# Fitting a nanobody loop to a response regulator

A surface that mixes exposed backbone, greasy side chains and charges of both signs poses an awkward chemical problem. A binder has to cover the hydrocarbon while finding partners for any polar groups it buries, often with neighbouring residues of a single loop. Here that surface belongs to a response regulator receiver protein from Spirosoma, and the binder is a nanobody. All structures are computed, and so is every verdict on whether a change helps or harms binding.

Target sequence: MRQATNPLIYVVDDDPYHLELVNYIFRRYHAHCKLRCFNDGTDMLFHLTHQLDRQLPNLILLDWNMPVMAGNHVLELLRMDSQWQSIPVVVLSNSEVDKDRARSYHLGGRAFIAKAETLQELIDTIALILELWLA

Starting nanobody: DVQLVESGGGLVQPGGSLRLSCAASGDTSGVIAMGWYRQAPGKQRELVATIRSDGSLEYADSVKGRFTISRDNAKNTVYLQMNSLRPEDTAVYYCNAIIKITRYLDVNYWGQGTLVTVSS

The two are predicted to dock like this:
């Protein structure tokens, strides 16, 4: 099979509750995926720069509204590197402010998720994302 | 799924004009915006023009007054009229469409691109 048997997914979100939910969803419904969680965009970029996983992630789930390094700055840095700019990035946001959506797409984001109101909606949305980019 | 097909690229002299077309097919019921980006050799892909479903427009400063985006809503087709072309407009032009898949997810789909060459 040409698809990786264990796709590597990075999740960047400063809210530990959101990271716990995403981790639960992957372990319960997508155990074949390797998930690496970062609470800071700087830590994720350190991993990429030093090639600590010895492979690039197949997908990045990136929270837009982070206090230390905002999602737009992470996208700007990812698009500056020839190897990193090809990684699909899906942006998550608590609000659907039109400027944030448009800005994420101008910076190379592949999709935009409004954070769901229920666990089931988040489960369903993650399944669609994986079907679109890892299938 | 959604597919975007660009057409209308080609070779043109400086000062000339071209019209690009991009047709969206598949499940296009959720289109909220369509637009054009371009990528010159060795450069990052950059915005050229966007038209949203409410009719609002956005243009890059480098093309204002020379390029016009328009849309045929009945056919989910977007056009880029490019006038007063310059050698620096040489690039692969990509169509994109932002489509709401669910109430929680929208996706940015891309075409394969059409080459525009402005000969010097």
């Amino acid at each position: 099979m040409r698809q990786a048997t264990n796709p590597l997914i990075y999740v960047v979100d400063d809210d530990p509750y959101h990271l716990e939910l995403v981790n639960y969803i992957f372990r319960r419904y997508h155990a074949h995926c390797k998930l690496r969680c970062f609470n800071d965009g700087t830590d994720m970029l350190f991993h990429l720069t030093h090639q600590l996983d010895r492979q690039l992630p197949n997908l990045i789930l990136l929270d837009w509204n982070m206090p230390v390094m905002a999602g737009n700055h992470v996208l700007e840095l990812l698009r500056m590197d020839s190897q990193w700019q090809s990684i699909p990035v899906v942006v998550l946001s608590n609000s659907e402010v039109d400027k944030d959506r448009a800005r994420s797409y101008h910076l190379g984001g592949r999709a935009f998720i409004a954070k769901a109101e229920t666990l089931q909606e988040l489960i369903d949305t993650i399944a669609l994302i994986l079907e679109l980019w890892l299938a | 799924d959604v597919q975007l097909v660009e057409s209308g690229g080609g070779l043109v002299q400086p000062g000339g004009s071209l019209r690009l077309s991009c047709a969206a097919s598949g499940d296009t019921s959720g289109v909220i915006a369509m637009g054009w980006y371009r990528q010159a050799p060795g450069k990052q892909r950059e915005l050229v023009a966007t038209i949203r479903s409410d009719g609002s427009l956005e243009y890059a400063d480098s093309v204002k007054g020379r390029f016009t985006i328009s849309r045929d809503n009945a056919k989910n087709t977007v056009y880029l009229q490019m006038n007063s072309l310059r050698p620096e407009d040489t690039a692969v032009y990509y169509c994109n469409a932002i489509i709401k898949i669910t109430r929680y997810l929208d996706v940015n789909y891309w075409g394969q691109g059409t080459l525009v060459t402005v000969s010097s």

Numbering runs sequentially along each chain and follows no antibody scheme. At the start, the nanobody's CDR3 loop makes most of the contacts, while its framework touches target Arg79 and His106. Each design is compared with its parent, the best design up to that point.

## Design 1: Ile98→Val

Binder Ile98, in CDR3, rests against target Tyr105. Shortening it to valine is predicted to be deleterious, so the starting sequence remains the parent. No reliable binding pose emerges. The lost methyl group may matter in this version of the loop, but there are no contacts to confirm that.

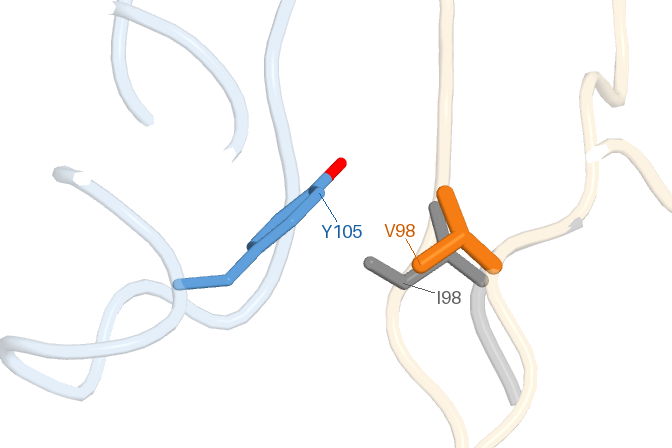
Ile98→Val beside target Tyr105, with the old side chain in gray, the new one in orange and target residues in blue. Throughout, dashed lines are the polar contacts of just the one model drawn; the discussion ignores those that don't recur across predictions.

## Design 2: Tyr104→Arg

Further along CDR3, Tyr104 lies against target Ala116 and Glu121, hydrogen bonds to that glutamate and pairs its backbone with target Ala114. The arginine version is inferior by the score and is dropped. Its placement is uncertain. Although arginine could pair with glutamate, a flexible, charged side chain may cover this partly nonpolar patch poorly.

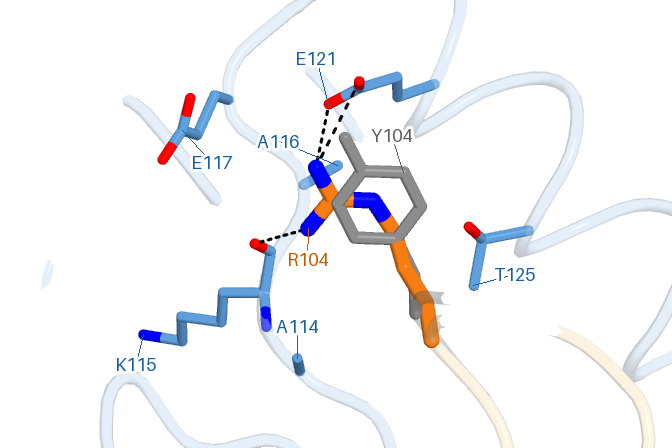
Tyr104→Arg near target Ala114, Ala116 and Glu121.

## Design 3: Asp106→Asn

Asp106 in CDR3 forms a salt bridge with target Arg101, hydrogen bonds to target Tyr105 and pairs its backbone with target Phe112. Swapping the acid for its amide is predicted to be strongly deleterious, and the parent stays. The model cannot settle on a complex. Since asparagine is nearly the same shape, the missing negative charge is the likely cause.

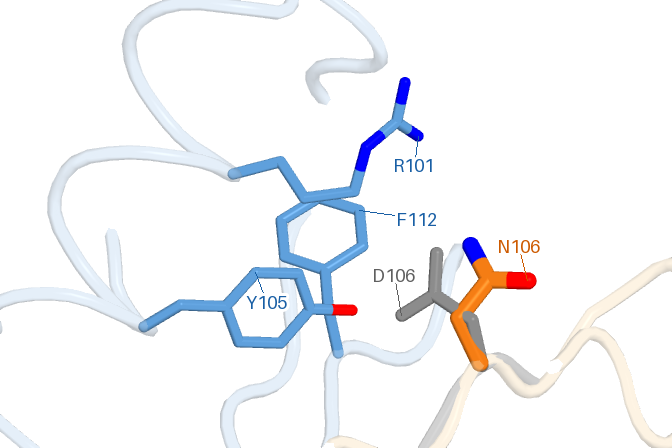
Asp106→Asn with target Arg101, Tyr105 and Phe112.

## Design 4: Glu58→Thr and Asp106→Gln

Binder Glu58, in CDR2, only grazes target His106, while Asp106 holds the salt bridge to target Arg101. By the score, this pair is far inferior and goes no further. No dependable pose is found. Losing the charge at 106 would fit the previous result, though the two changes cannot be separated.

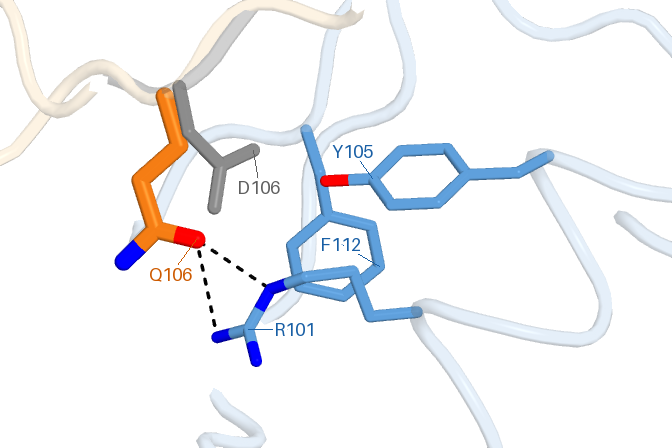
Asp106→Gln with target Arg101, Tyr105 and Phe112.

## Design 5: Asn108→Asp

Asn108 in CDR3 leans on target Tyr105 and shares a backbone hydrogen bond with target Arg110. Aspartate here is predicted to be beneficial, and this design becomes the parent.

Asp108 keeps those contacts, packs against target Arg110 and forms a salt bridge with it. The backbone of binder Val107 also gains a hydrogen bond to target Tyr105. The gain probably comes from placing a charge beside an opposite one with almost no change in shape.

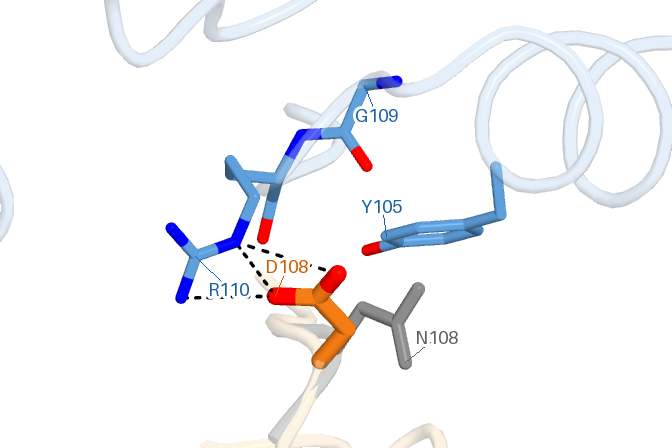
Asn108→Asp with target Tyr105, Gly109 and Arg110.

## Design 6: Leu57→Thr, Ile98→Val, Tyr104→Ile and Val107→Ser

Leu57 in CDR2 has no lasting target contact. In CDR3, Ile98 touches target Tyr105, Tyr104 lies on target Lys115, Ala116 and Glu121, and Val107 packs against target Ala111 and Trp133. The combination is superior by the score, and all four changes carry forward.

Thr57 stays clear of the target, and Val98 still meets target Tyr105. Ile104 gives up the hydrogen bond to target Glu121 but extends its packing to target Ile113, Ala114 and Thr125. Ser107 hydrogen bonds to the backbone and side chain of target Arg110. Elsewhere, binder Ile32 reaches target Arg101, and Asp108 trades its backbone pairing and packing with target Arg110 for a bond from its backbone to that side chain.

Better packing and new hydrogen bonds could both contribute, but this design cannot apportion credit. Val98, unfavorable alone, may simply be carried by its companions.

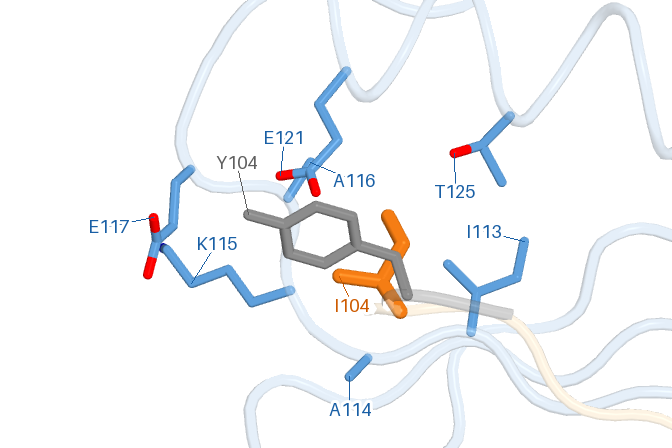
Tyr104→Ile among target Ile113, Ala114, Ala116, Glu121 and Thr125.

## Design 7: Ser107→Glu

The binder's new Ser107 sits against target Trp133 and hydrogen bonds to target Arg110. Glutamate is predicted to be strongly deleterious and is not kept. The complex has no trustworthy pose. Even with an arginine nearby, there may be too little room for a long, charged side chain.

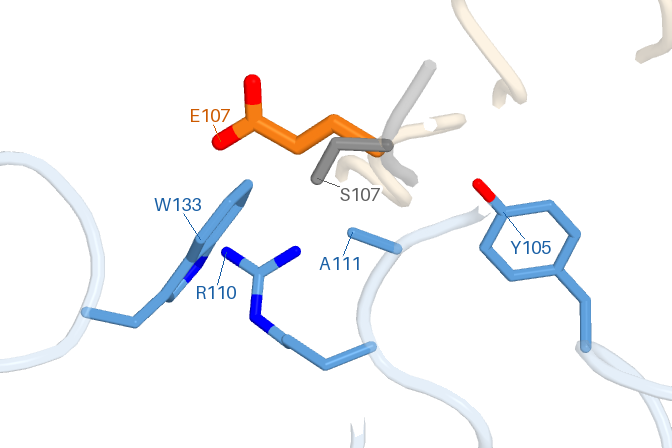
Ser107→Glu, laid onto the earlier design's pose, near target Tyr105, Arg110, Ala111 and Trp133.

## Design 8: Ile32→Glu and Asp106→Val

Both binder residues meet target Arg101, Ile32 by packing from CDR1 and Asp106 through its salt bridge. The score puts this design far below the parent, which stays.

Glu32 finds no stable partner. Val106 preserves the backbone hydrogen bonds but loses the side-chain ones and the salt bridge. Framework Gln44 and Arg45 also lose bonds to target Arg79. Backbone pairing alone seems insufficient at 106, though Glu32 may share the blame.

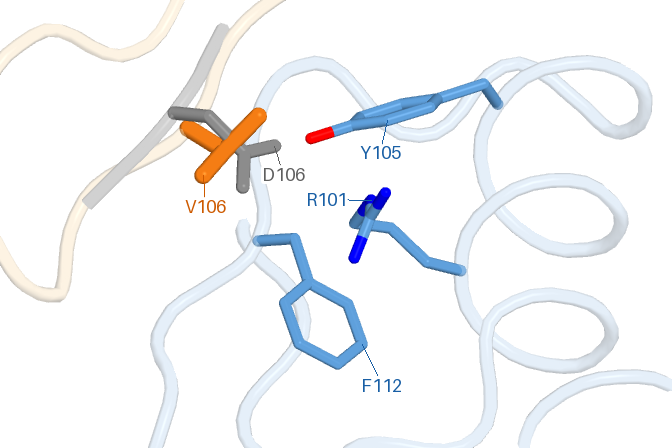
Asp106→Val with target Arg101, Tyr105 and Phe112.

## Design 9: Val98→Ile and Ser107→Val

These changes restore two starting CDR3 residues, where Val98 touches target Tyr105 and Ser107 bonds to target Arg110. Together they are predicted to be deleterious, so both are discarded.

Ile98 packs much as valine does, whereas Val107 only brushes its surroundings, and binder Ile32 slips off target Arg101. Losing serine's hydroxyl is a plausible explanation, although the change is not tested alone.

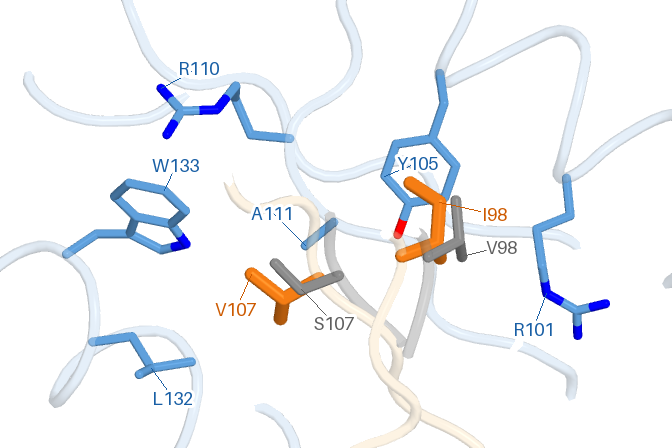
Ser107→Val and Val98→Ile near target Tyr105, Arg110, Ala111 and Trp133.

## Design 10: Leu105→Tyr

Binder Leu105, in CDR3, nestles against Thr125, Leu128 and Ile129 on a target helix. Tyrosine proves far inferior by the score, and leucine stays. No convincing pose results, perhaps because a rigid ring with a polar tip cannot fit this largely hydrophobic spot.

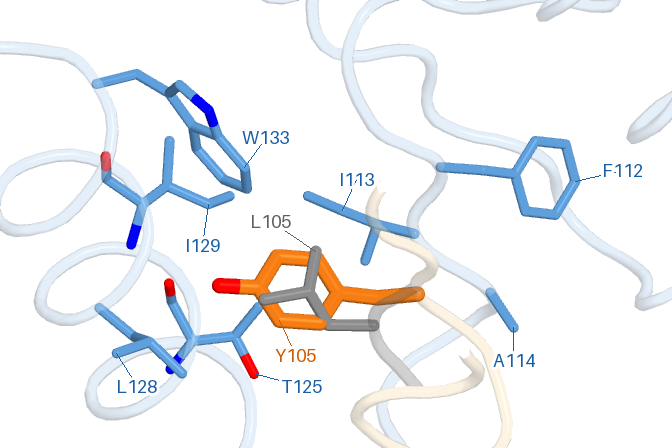
Leu105→Tyr, laid onto the earlier design's pose, near target Thr125, Leu128 and Ile129.

## Design 11: Ser107→Gln

Binder Ser107, between target Arg110 and Trp133, now becomes a longer, uncharged polar residue. The change is predicted to be strongly deleterious, leaving the parent in place. The binding geometry is again unresolved. As glutamine and glutamate both fare badly, length looks more important than charge.

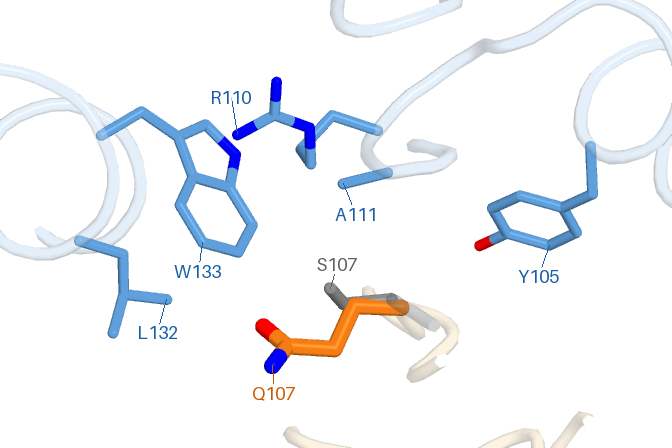
Ser107→Gln near target Tyr105, Arg110, Ala111 and Trp133.

## Design 12: Ile104→Tyr

Binder Ile104 covers target Ile113, Ala114, Ala116, Glu121 and Thr125. Returning it alone to tyrosine is inferior by the score, so isoleucine stays.

Tyr104 regains its hydrogen bond to target Glu121 but no longer packs on target Ile113 or Thr125. Neighbouring binder Arg103 loses its packing on target Glu117 and its salt bridge to Glu121. This reversal isolates a benefit of isoleucine, probably from fitting the patch closely while leaving the glutamate available to Arg103.

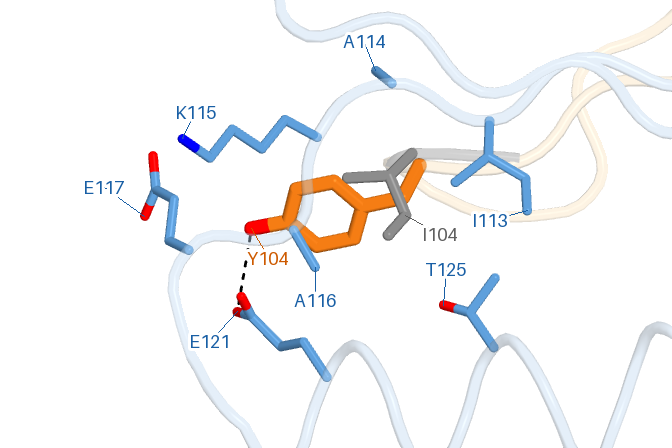
Ile104→Tyr among target Ile113, Lys115, Ala116, Glu121 and Thr125.

## Design 13: Arg52→Gln, Arg103→Asn, Ile104→Met and Leu105→Trp

Arg52 in CDR2 makes glancing contact with target Ala102. In CDR3, Arg103 forms salt bridges with target Glu117 and Glu121, while Ile104 and Leu105 pack around target Thr125. This set is predicted to be strongly deleterious, and none of it is retained. No credible complex is obtained. Lost salt bridges and excess bulk at 105 are both possible causes.

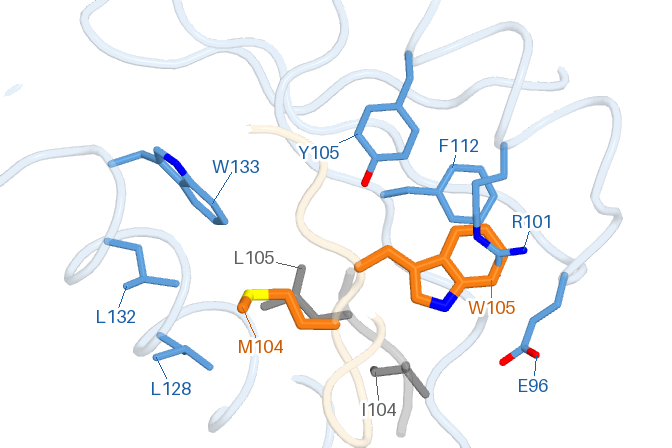
Leu105→Trp and Ile104→Met, laid onto the earlier design's pose, with target Phe112, Leu128, Leu132 and Trp133.

## Design 14: Ile32→Glu and Asp106→Trp

Binder Ile32 and Asp106, both in contact with target Arg101, change together again. The result is far inferior by the score and is set aside.

This time Glu32 does form a salt bridge with target Arg101, and Trp106 packs on target Arg101, Phe112 and Ala114. However, position 106 loses its hydrogen bonds to target Tyr105, framework bonds to target Arg79 disappear, and binder Arg52 approaches the like-charged target Arg101. A relocated salt bridge apparently cannot replace the aspartate's network.

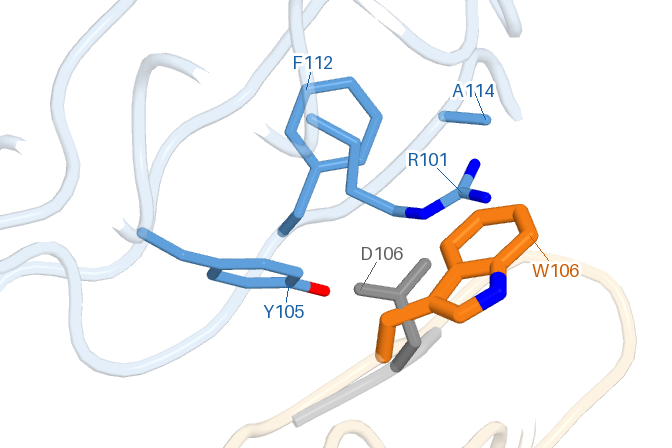
Asp106→Trp with target Arg101, Tyr105, Phe112 and Ala114.

## Design 15: Ile101→Val

Binder Ile101, in CDR3, only skims target Leu128, Leu132 and Trp133. Trimming it to valine is predicted to be strongly deleterious, and the parent is unchanged. The model offers no firm pose. Such light contacts do not explain so large an effect, though isoleucine might help shape the loop.

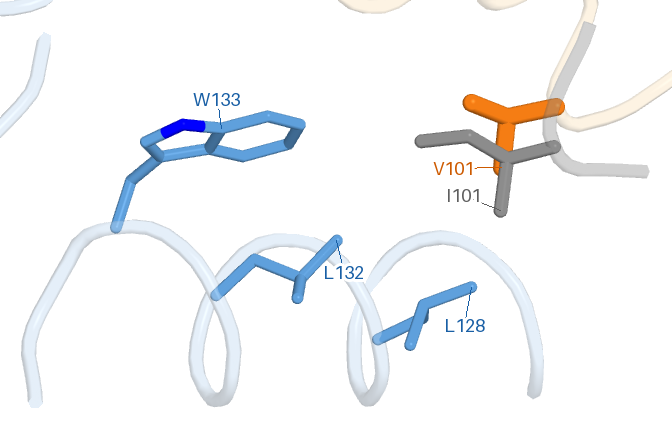
Ile101→Val, laid onto the earlier design's pose, near target Leu128, Leu132 and Trp133.

## Design 16: Ile101→Tyr

The same binder isoleucine, at the edge of the target's hydrophobic patch, now becomes an aromatic residue. By the score this design is inferior, and it is dropped.

Tyr101 packs on target Leu132 and Trp133, but binder Ile32 leaves target Arg101, and framework hydrogen bonds to target Arg79 are lost. The ring may gain its local contact by shifting the whole nanobody.

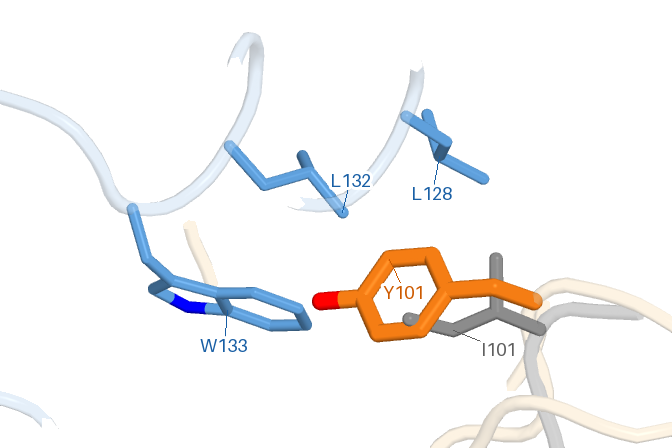
Ile101→Tyr against target Leu128, Leu132 and Trp133.

## Design 17: Thr28→Ile, Ile104→Tyr, Asp106→Glu and Ser107→Val

Thr28 in CDR1 has no regular target partner. In CDR3, Ile104 packs around target Ala114, Asp106 pairs with target Arg101, and Ser107 bonds to target Arg110. The combination is predicted to be strongly deleterious and is not carried forward.

Its pose remains undetermined. Glutamate keeps the charge at 106 and may be too long, but Tyr104 and Val107 have already appeared in setbacks, so the cause is unclear.

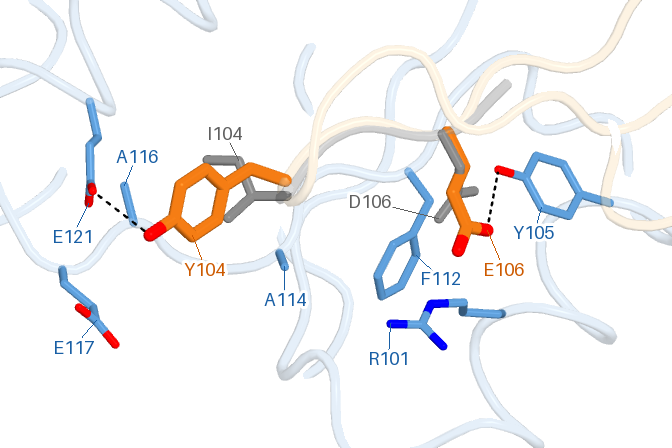
Ile104→Tyr and Asp106→Glu with target Arg101, Tyr105, Phe112, Ala114 and Glu121.

## Design 18: Ala33→Ser and Arg52→Thr

Ala33 in CDR1 makes no persistent target contact, and Arg52 in CDR2 just reaches target Ala102. The pair is superior by the score, and both changes are kept.

Neither new residue holds steady contact with the target. Binder Asp108 recovers its backbone pairing with target Arg110, while Ser107 loses its bond to that arginine's side chain and its packing on target Trp133. These shifts do not clearly explain the gain. Removing a positive charge from the vicinity of target Arg101 might help, but that remains a guess.

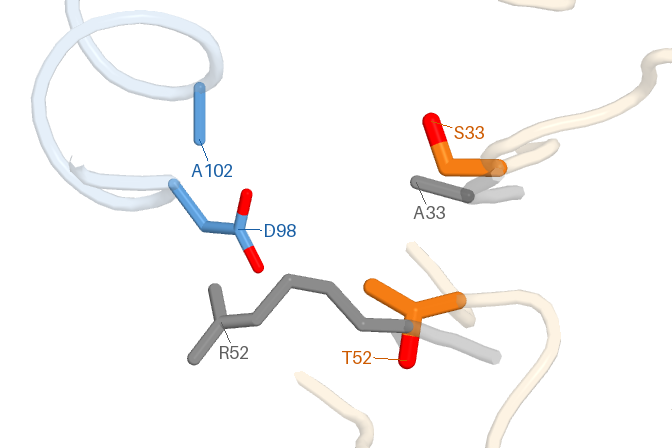
Arg52→Thr and Ala33→Ser, with target Asp98 and Ala102.

## What this target wants

Design 18 is the best overall. It is far superior to the start by the score, and its interface is predicted with confidence. It carries Ala33→Ser, Arg52→Thr, Leu57→Thr, Ile98→Val, Tyr104→Ile, Val107→Ser and Asn108→Asp.

Final nanobody: DVQLVESGGGLVQPGGSLRLSCAASGDTSGVISMGWYRQAPGKQRELVATITSDGSTEYADSVKGRFTISRDNAKNTVYLQMNSLRPEDTAVYYCNAVIKITRILDSDYWGQGTLVTVSS

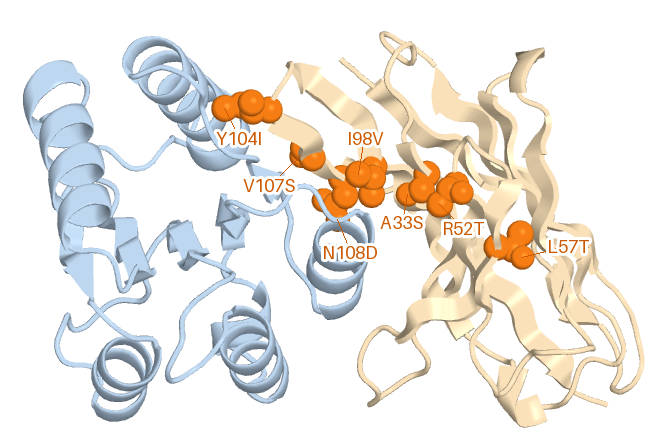
The final complex, with the target in pale blue, the binder in pale orange and side chains that differ from the start as orange spheres.

The predictions favor an interface carried by binder positions 103 to 108, with backbone hydrogen bonds to target Ala114, Phe112 and Arg110. Aspartate is preferred at 106, facing target Arg101 and Tyr105, and at 108, facing target Arg110. Arg103 complements target Glu117 and Glu121, although it is never changed alone.

Between these charges, the predictions favor aliphatic side chains: isoleucine at 104, and leucine at 105 against target Leu128 and Ile129. Position 107 appears to suit a small residue such as serine, which can bond to the target's backbone. Isoleucine is best kept at 101, and the framework's hold on target Arg79 and His106 looks worth preserving.

The predictions argue against removing the charge at binder position 106, putting long side chains at 107, or using aromatic rings at 101, 104 and 105. Here, a new contact can easily cost more than it brings when it disturbs those already in place.